The target is a Response regulatory domain-containing protein from Verrucomicrobiota.

Target sequence: MTKPLALVFYENLLPGSQIINRLTDLNYRVLSFHDSYLIEDQAEREKPLVVIADLTSRKTDVCAAIKKLKENPATQHVPVLAFTSQKNVELQTAAREAGATLVASDTVILDQLPQLLEQALHLD

Starting binder sequence: MSEEEREFERIRRLIEEGRREEAAEALRSFAEKFEREYGSDSLLAAYLALRVIRLLETGSLDFAALEWELENAKILIEIAAEQ

Predicted starting complex, target first:
Amino acid sequence: MTKPLALVFYENLLPGSQIINRLTDLNYRVLSFHDSYLIEDQAEREKPLVVIADLTSRKTDVCAAIKKLKENPATQHVPVLAFTSQKNVELQTAAREAGATLVASDTVILDQLPQLLEQALHLD
Amino acid sequence: MSEEEREFERIRRLIEEGRREEAAEALRSFAEKFEREYGSDSLLAAYLALRVIRLLETGSLDFAALEWELENAKILIEIAAEQ
Repeated sequence: MTKPLALVFYENLLPGSQIINRLTDLNYRVLSFHDSYLIEDQAEREKPLVVIADLTSRKTDVCAAIKKLKENPATQHVPVLAFTSQKNVELQTAAREAGATLVASDTVILDQLPQLLEQALHLD
Repeated sequence: MSEEEREFERIRRLIEEGRREEAAEALRSFAEKFEREYGSDSLLAAYLALRVIRLLETGSLDFAALEWELENAKILIEIAAEQ
């Protein structure tokens, strides 16, 4: 029996590994990686139900990667659940402008992951 | 092949043939029947089916993207039906 696939980009072990554990507990297959520039190619290849993206990155511009995903006709329909620190309002705003389906804080995504997944899967 | 699988194959063929309105109506009927048989426990699966219906009705996505979404909807519905 096939499990739904979540594609997870993160650089920070916390909360990244905790999100993976929660997704596994929710019976998702998880493919994770640490280079946000792979998001578009991996989404097109693996056809995930949802992309979860850690906006906090020292190496890459994650919002630019989200924008590319949403500008590609093959992947633009894939919902993106982005997260970062509650304090990083500028990054949260940029992610929404890049096309993220939902933007959550680290605390909220950990506490409410099932609800956020359900909400992101709705067409907004 | 289960009844759900047969219906999804029929819907896939309708989409492939460009008959998107017929596919959307078939999915809507399926989602209504599924909700009656399995109740509120199928709410996530029903929402995903309605998501694919909306995507079909807007006409903004090509066949490959719609097939991608339909396959994910099928997976969620099958999981919900086994609960």

All structures and effects on binding described here were computed, and none was measured in an experiment.

## Step 1: Y47->I

The first mutation, Y47->I, replaced a tyrosine on the binder's helix 3 that rested against the target's H122. With it, the prediction was looser binding, and the starting design remained the incumbent. The variant could not be placed reliably on the target. A short, branched isoleucine probably could not match the reach or flat face that the tyrosine offered the histidine.

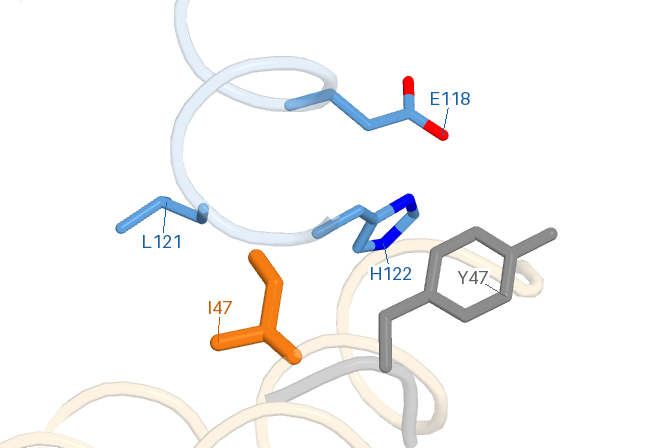
Y47->I near the target's E118, L121 and H122, with the old side chain gray, the new one orange and target residues blue. Only one of the repeated predictions is pictured each time, with dashes for its possible hydrogen bonds; only those that persist from model to model count as bonds in the text.

## Step 2: A65->L + E69->R

Both A65 and E69, on the binder's helix 4, touched the target's H77, and E69 also hydrogen-bonded to it. Put simply, A65->L + E69->R was predicted to make the binder stick much less tightly, and the pair was dropped. No dependable bound arrangement emerged. Leucine may have crowded H77, or arginine may have spoiled the hydrogen bond, but the two effects could not be separated.

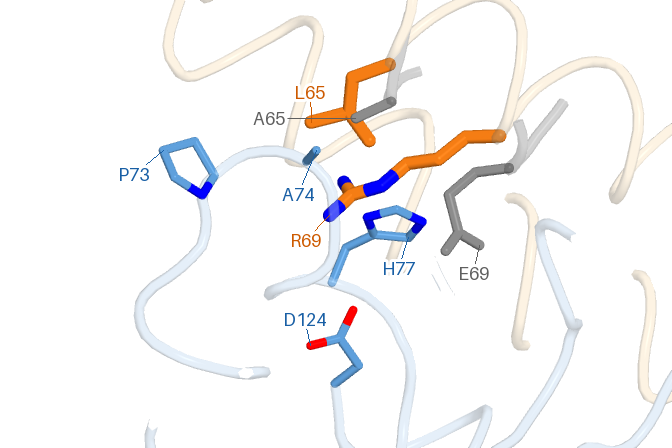
A65->L + E69->R with the target's P73, A74, H77 and D124.

## Step 3: I79->V

I79->V trimmed a residue late in helix 4 that lay against the target's P4. In the model, it appeared to leave the binder far better at binding, and the variant became the incumbent. V79 only grazed the target's T2, while the binder's N72 gained a hydrogen bond to the backbone of target K47. The smaller side chain may have let the helix settle into a better position.

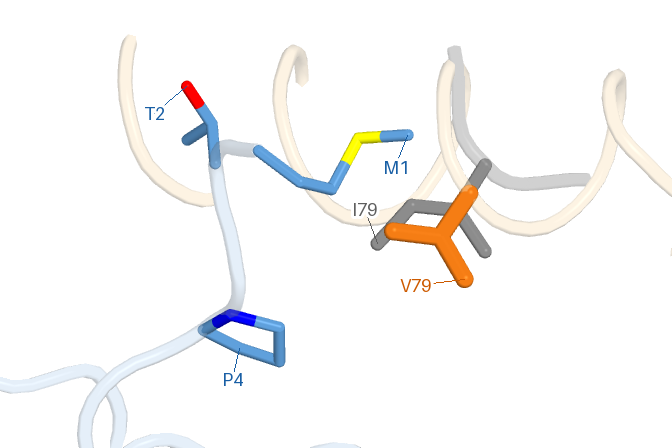
I79->V beside the target's M1, T2 and P4.

## Step 4: L61->V

L61, in the loop between the binder's helices 3 and 4, leaned on the target's H77. Introduced into the incumbent, L61->V gave a predicted affinity that was severely compromised, so leucine stayed. The model found no convincing way to dock the variant. Valine may have been too short to reach H77, or its branching near the backbone may have distorted the loop.

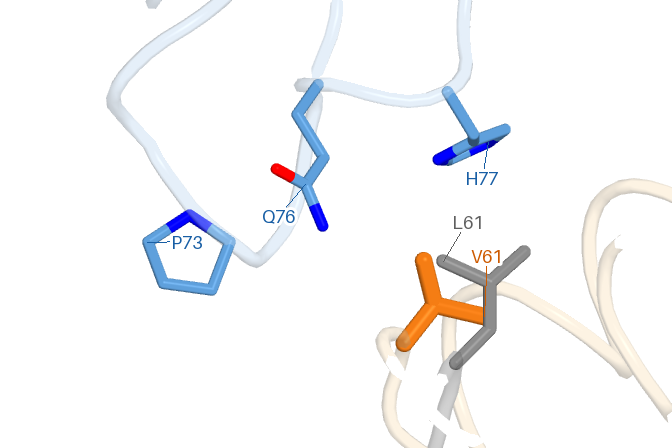
L61->V with the target's P73, Q76 and H77.

## Step 5: E69->N

E69->N put a shorter, neutral side chain where the binder's glutamate had touched and hydrogen-bonded to the target's H77. What the model showed was tighter binding, and this became the incumbent. N69 kept the hydrogen bond, suggesting that it needed no negative charge. Elsewhere, the binder's L44 picked up contact with target L121, and its R51 formed a salt bridge with target D124. The compact amide may have allowed a better fit for helix 3 as well.

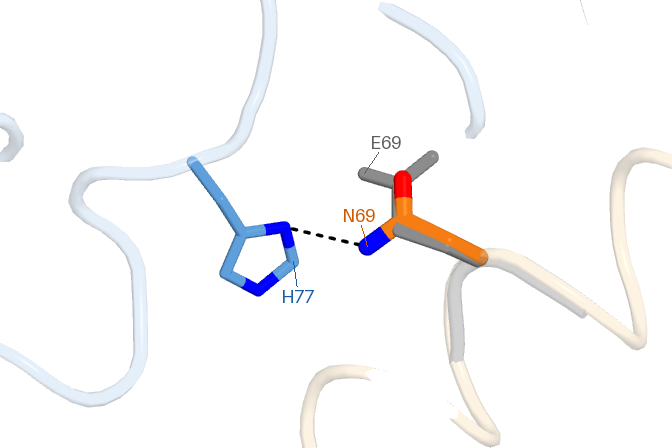
E69->N next to the target's H77.

## Step 6: A46->V

A46->V enlarged a helix 3 residue that had no consistent contact with the target. The mutation was predicted to make the binder hold on much less tightly and was discarded. V46 made no consistent contact either, so the interface offered no explanation. Valine is bulkier and less favorable in a helix than alanine, and may have disturbed the binder's own fold.

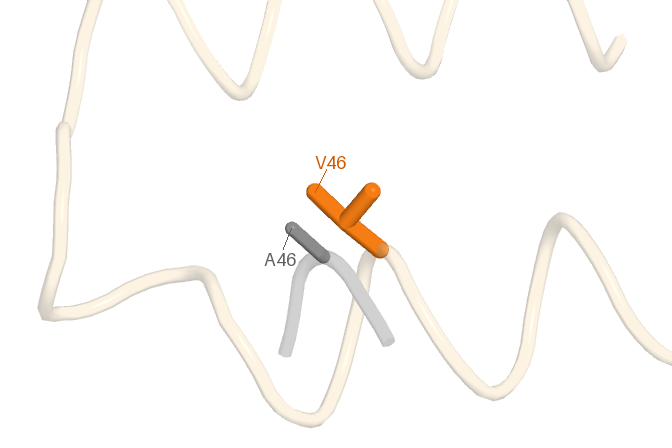
A46->V, with no target residue close enough to be drawn.

## Step 7: E25->R

E25->R reversed a charge on the binder's helix 2, at a position with no lasting target contact. In the model, this left the binder worse at binding, and the incumbent stood. The arginine also stayed clear of the target. The contacts did not account for the loss, though a shifted charge balance within the binder was one possibility.

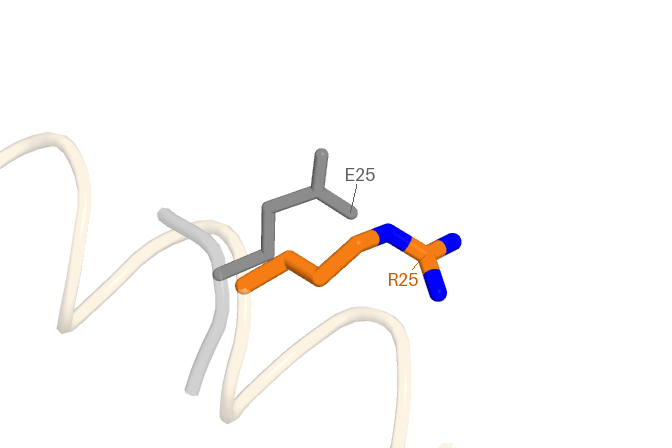
E25->R, with no target residue near enough to show.

## Step 8: I75->K

The binder's I75, on helix 4, lay along T2, K3 and P4 at the target's N-terminus. I75->K gave a computed affinity that was sharply reduced, and it was not kept. The variant's position on the target became uncertain. Lysine probably gave up a useful nonpolar contact while bringing a positive charge close to the target's K3.

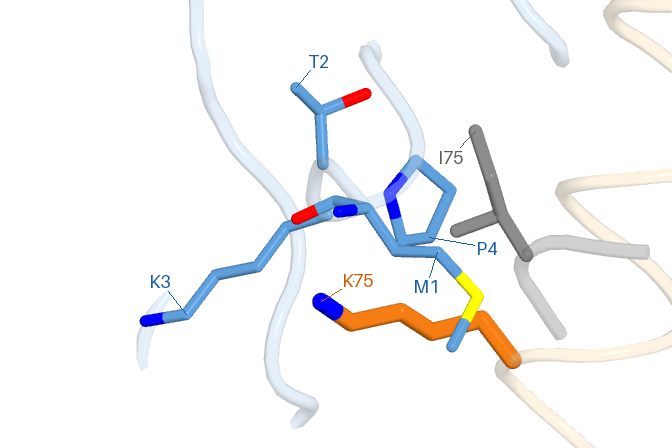
I75->K alongside the target's M1, T2, K3 and P4.

## Step 9: N69->H

N69->H exchanged the binder asparagine that hydrogen-bonded to the target's H77 for a ring. The prediction was much looser binding, so N69 was retained. No trustworthy complex was obtained. Histidine can form hydrogen bonds too, but its rigid ring probably could not reproduce the geometry available to asparagine or glutamate.

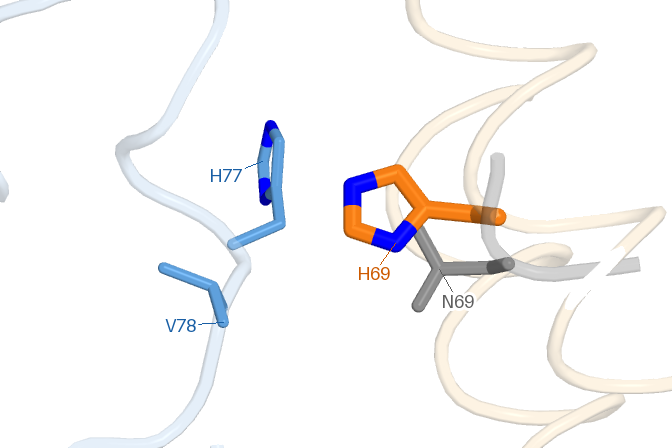
N69->H near the target's H77 and V78.

## Step 10: W68->V

W68->V altered the middle of helix 4, where the binder's tryptophan nestled among the target's A43, E44, K47, P48, T75, H77 and V78 and hydrogen-bonded to the backbone of K47 and P48. The variant was expected to stick far less tightly and was set aside. It had no well-defined binding position. Valine could presumably neither fill that pocket nor replace the indole NH as a hydrogen-bond donor.

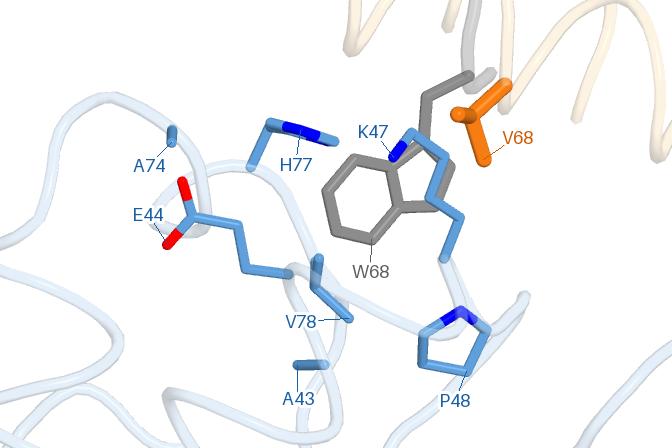
W68->V, laid onto the earlier design's pose, with the target's A43, E44, K47, P48, A74, H77 and V78.

## Step 11: N72->V

One helical turn along, the binder's N72 hydrogen-bonded to the backbone of target K47 and touched target L49. In the model, N72->V left the binder much worse at binding, and the incumbent was unchanged. The docking was too uncertain to assign new contacts. Valine might seem suited to L49, but it has no polar group for the backbone, and that loss likely mattered more.

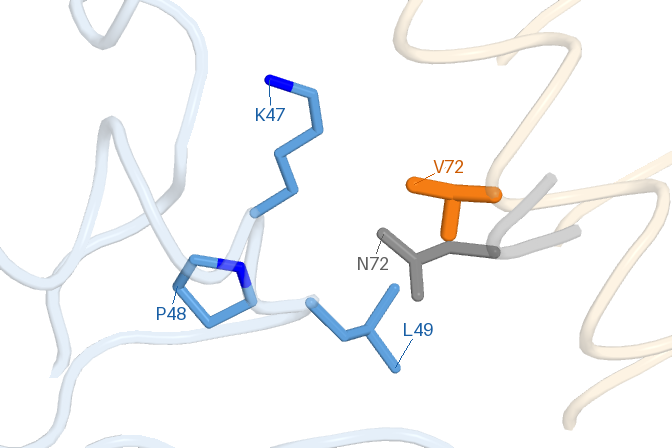
N72->V with the target's K47, P48 and L49.

## Step 12: N69->Y + N72->L

N69->Y + N72->L replaced both the binder asparagine bonded to target H77 and the one that met target K47 and L49. Together they gave a predicted affinity that was badly compromised, and neither was carried forward. The model could not settle on a complex. Neither mutation was tested alone, but the result fitted steps 9 and 11, which argued against a ring at 69 and a nonpolar side chain at 72.

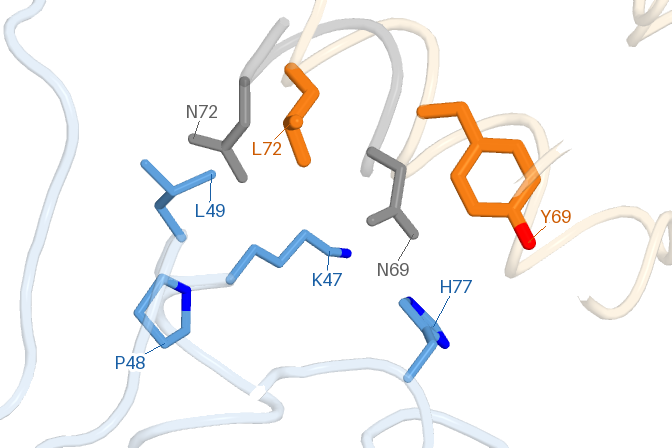
N69->Y + N72->L with the target's K47, P48, L49 and H77.

## Step 13: L43->R + L55->F

L43->R + L55->F changed both ends of the binder's helix 3, where L43 just brushed the target's E118 and L55 had no regular target contact. The model showed tighter binding, and the pair entered the incumbent. R43 lay against E118 and formed a salt bridge with it, while F55 lightly touched the target's H77. Meanwhile, binder L48 lost contact with target L49, and binder R51 with target P79. The charge pairing was a plausible source of the gain, though the phenylalanine may have contributed.

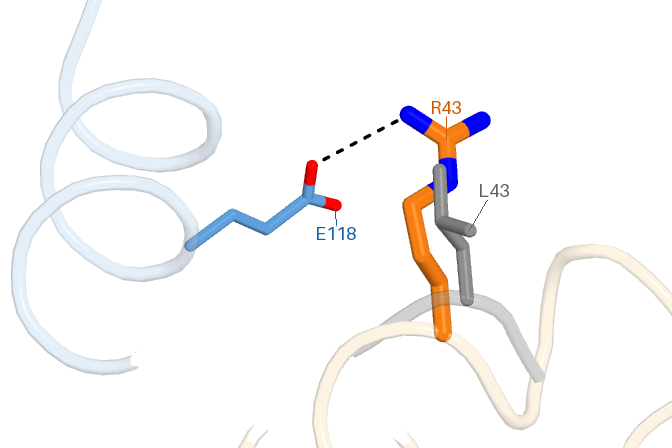
L43->R beside the target's E118.

## Step 14: L48->M + E82->A

The binder's L48, on helix 3, now rested on target L121, and its E82, at the end of helix 4, on target M1. L48->M + E82->A was predicted to make the binder stick more tightly, giving a new incumbent. M48 reached both L49 and L121 of the target, and A82 still touched M1. The binder's R51 and R54 gained hydrogen bonds to the L121 backbone, and its V79 met M1. Flexible methionine may have bridged the two leucines better, and alanine may have suited the nonpolar M1, but their shares were unknown.

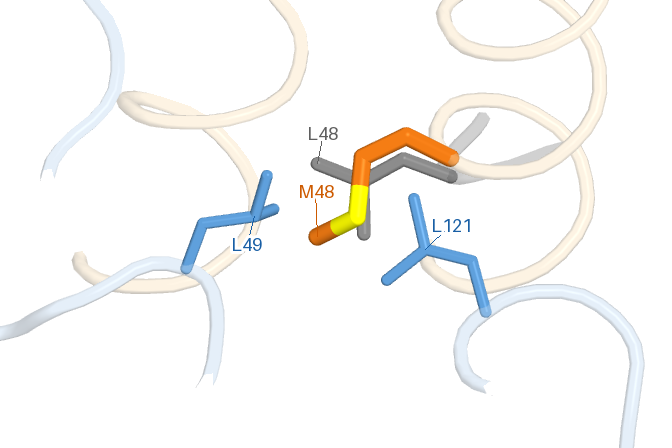
L48->M with the target's L49 and L121.

## Step 15: E21->R + R54->K

E21->R + R54->K changed a helix 2 residue with no sustained target contact and a helix 3 arginine that hydrogen-bonded to the backbone of target L121 and H122. In the model, the binder appeared about as good at binding as before, so the incumbent was kept. R21 stayed away from the target, K54 rested against target L123 without those hydrogen bonds, and binder V79 lost contact with target M1. The R54 bonds may have been dispensable, unless other changes offset their loss.

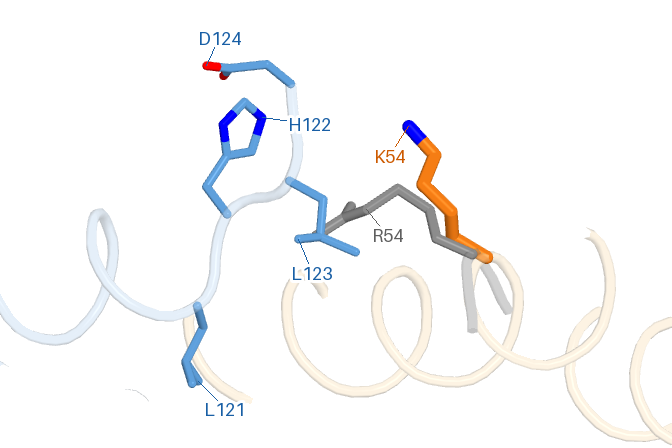
R54->K near the target's L121, H122, L123 and D124.

## Step 16: W68->Q + V79->H

W68->Q + V79->H replaced the binder tryptophan in the pocket around target K47, P48 and H77, along with the valine touching target M1. The computed affinity was greatly weakened, and both mutations were rejected. No reliable complex was found. Glutamine can donate a hydrogen bond but lacks the indole's broad surface. Given step 10, losing W68 could have been enough, although H79 may have added to the damage.

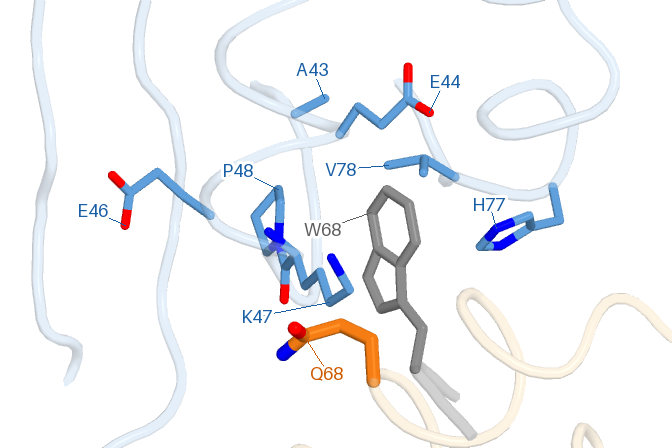
W68->Q, laid onto the earlier design's pose, with the target's A43, E44, E46, K47, P48, H77 and V78.

## The final design

The best design was the incumbent from step 14, carrying L43->R + L48->M + L55->F + E69->N + I79->V + E82->A. It was predicted to bind far better than the starting design, with a confidently modelled interface.

Final binder sequence: MSEEEREFERIRRLIEEGRREEAAEALRSFAEKFEREYGSDSRLAAYMALRVIRFLETGSLDFAALEWNLENAKILIEVAAAQ

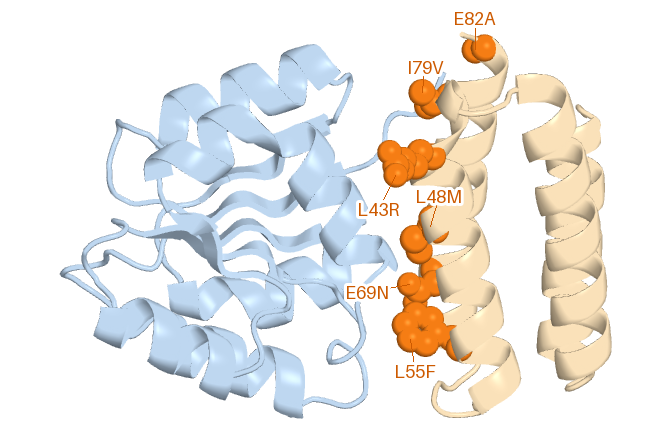
The whole final complex, with the target pale blue, the binder pale orange and side chains that differ from the start as orange spheres.

## What this target wants

On the binder's helix 4, the predictions favored tryptophan at 68, filling the pocket around target K47, P48, H77 and V78, flanked by small amides: N69 for the target's H77 and N72 for its K47 backbone. The target's N-terminus was best met by nonpolar residues, with isoleucine at 75 and the smaller valine at 79. In the preceding loop, leucine at 61 was preferred against target H77.

On helix 3, the predictions favored tyrosine at 47 against target H122, and the best design had R51 bonding to the target's backbone and D124. Arginine at 43 opposite target E118 and methionine at 48 against target L49 and L121 looked useful, but arrived together with F55 and A82, respectively, so none was established alone.

The predictions argued against shrinking 47, 61 or 68, placing a ring at 69, making 72 nonpolar, or putting lysine at 75. They also disfavored valine at 46 and arginine at 25, so positions without target contacts could not be assumed free to change.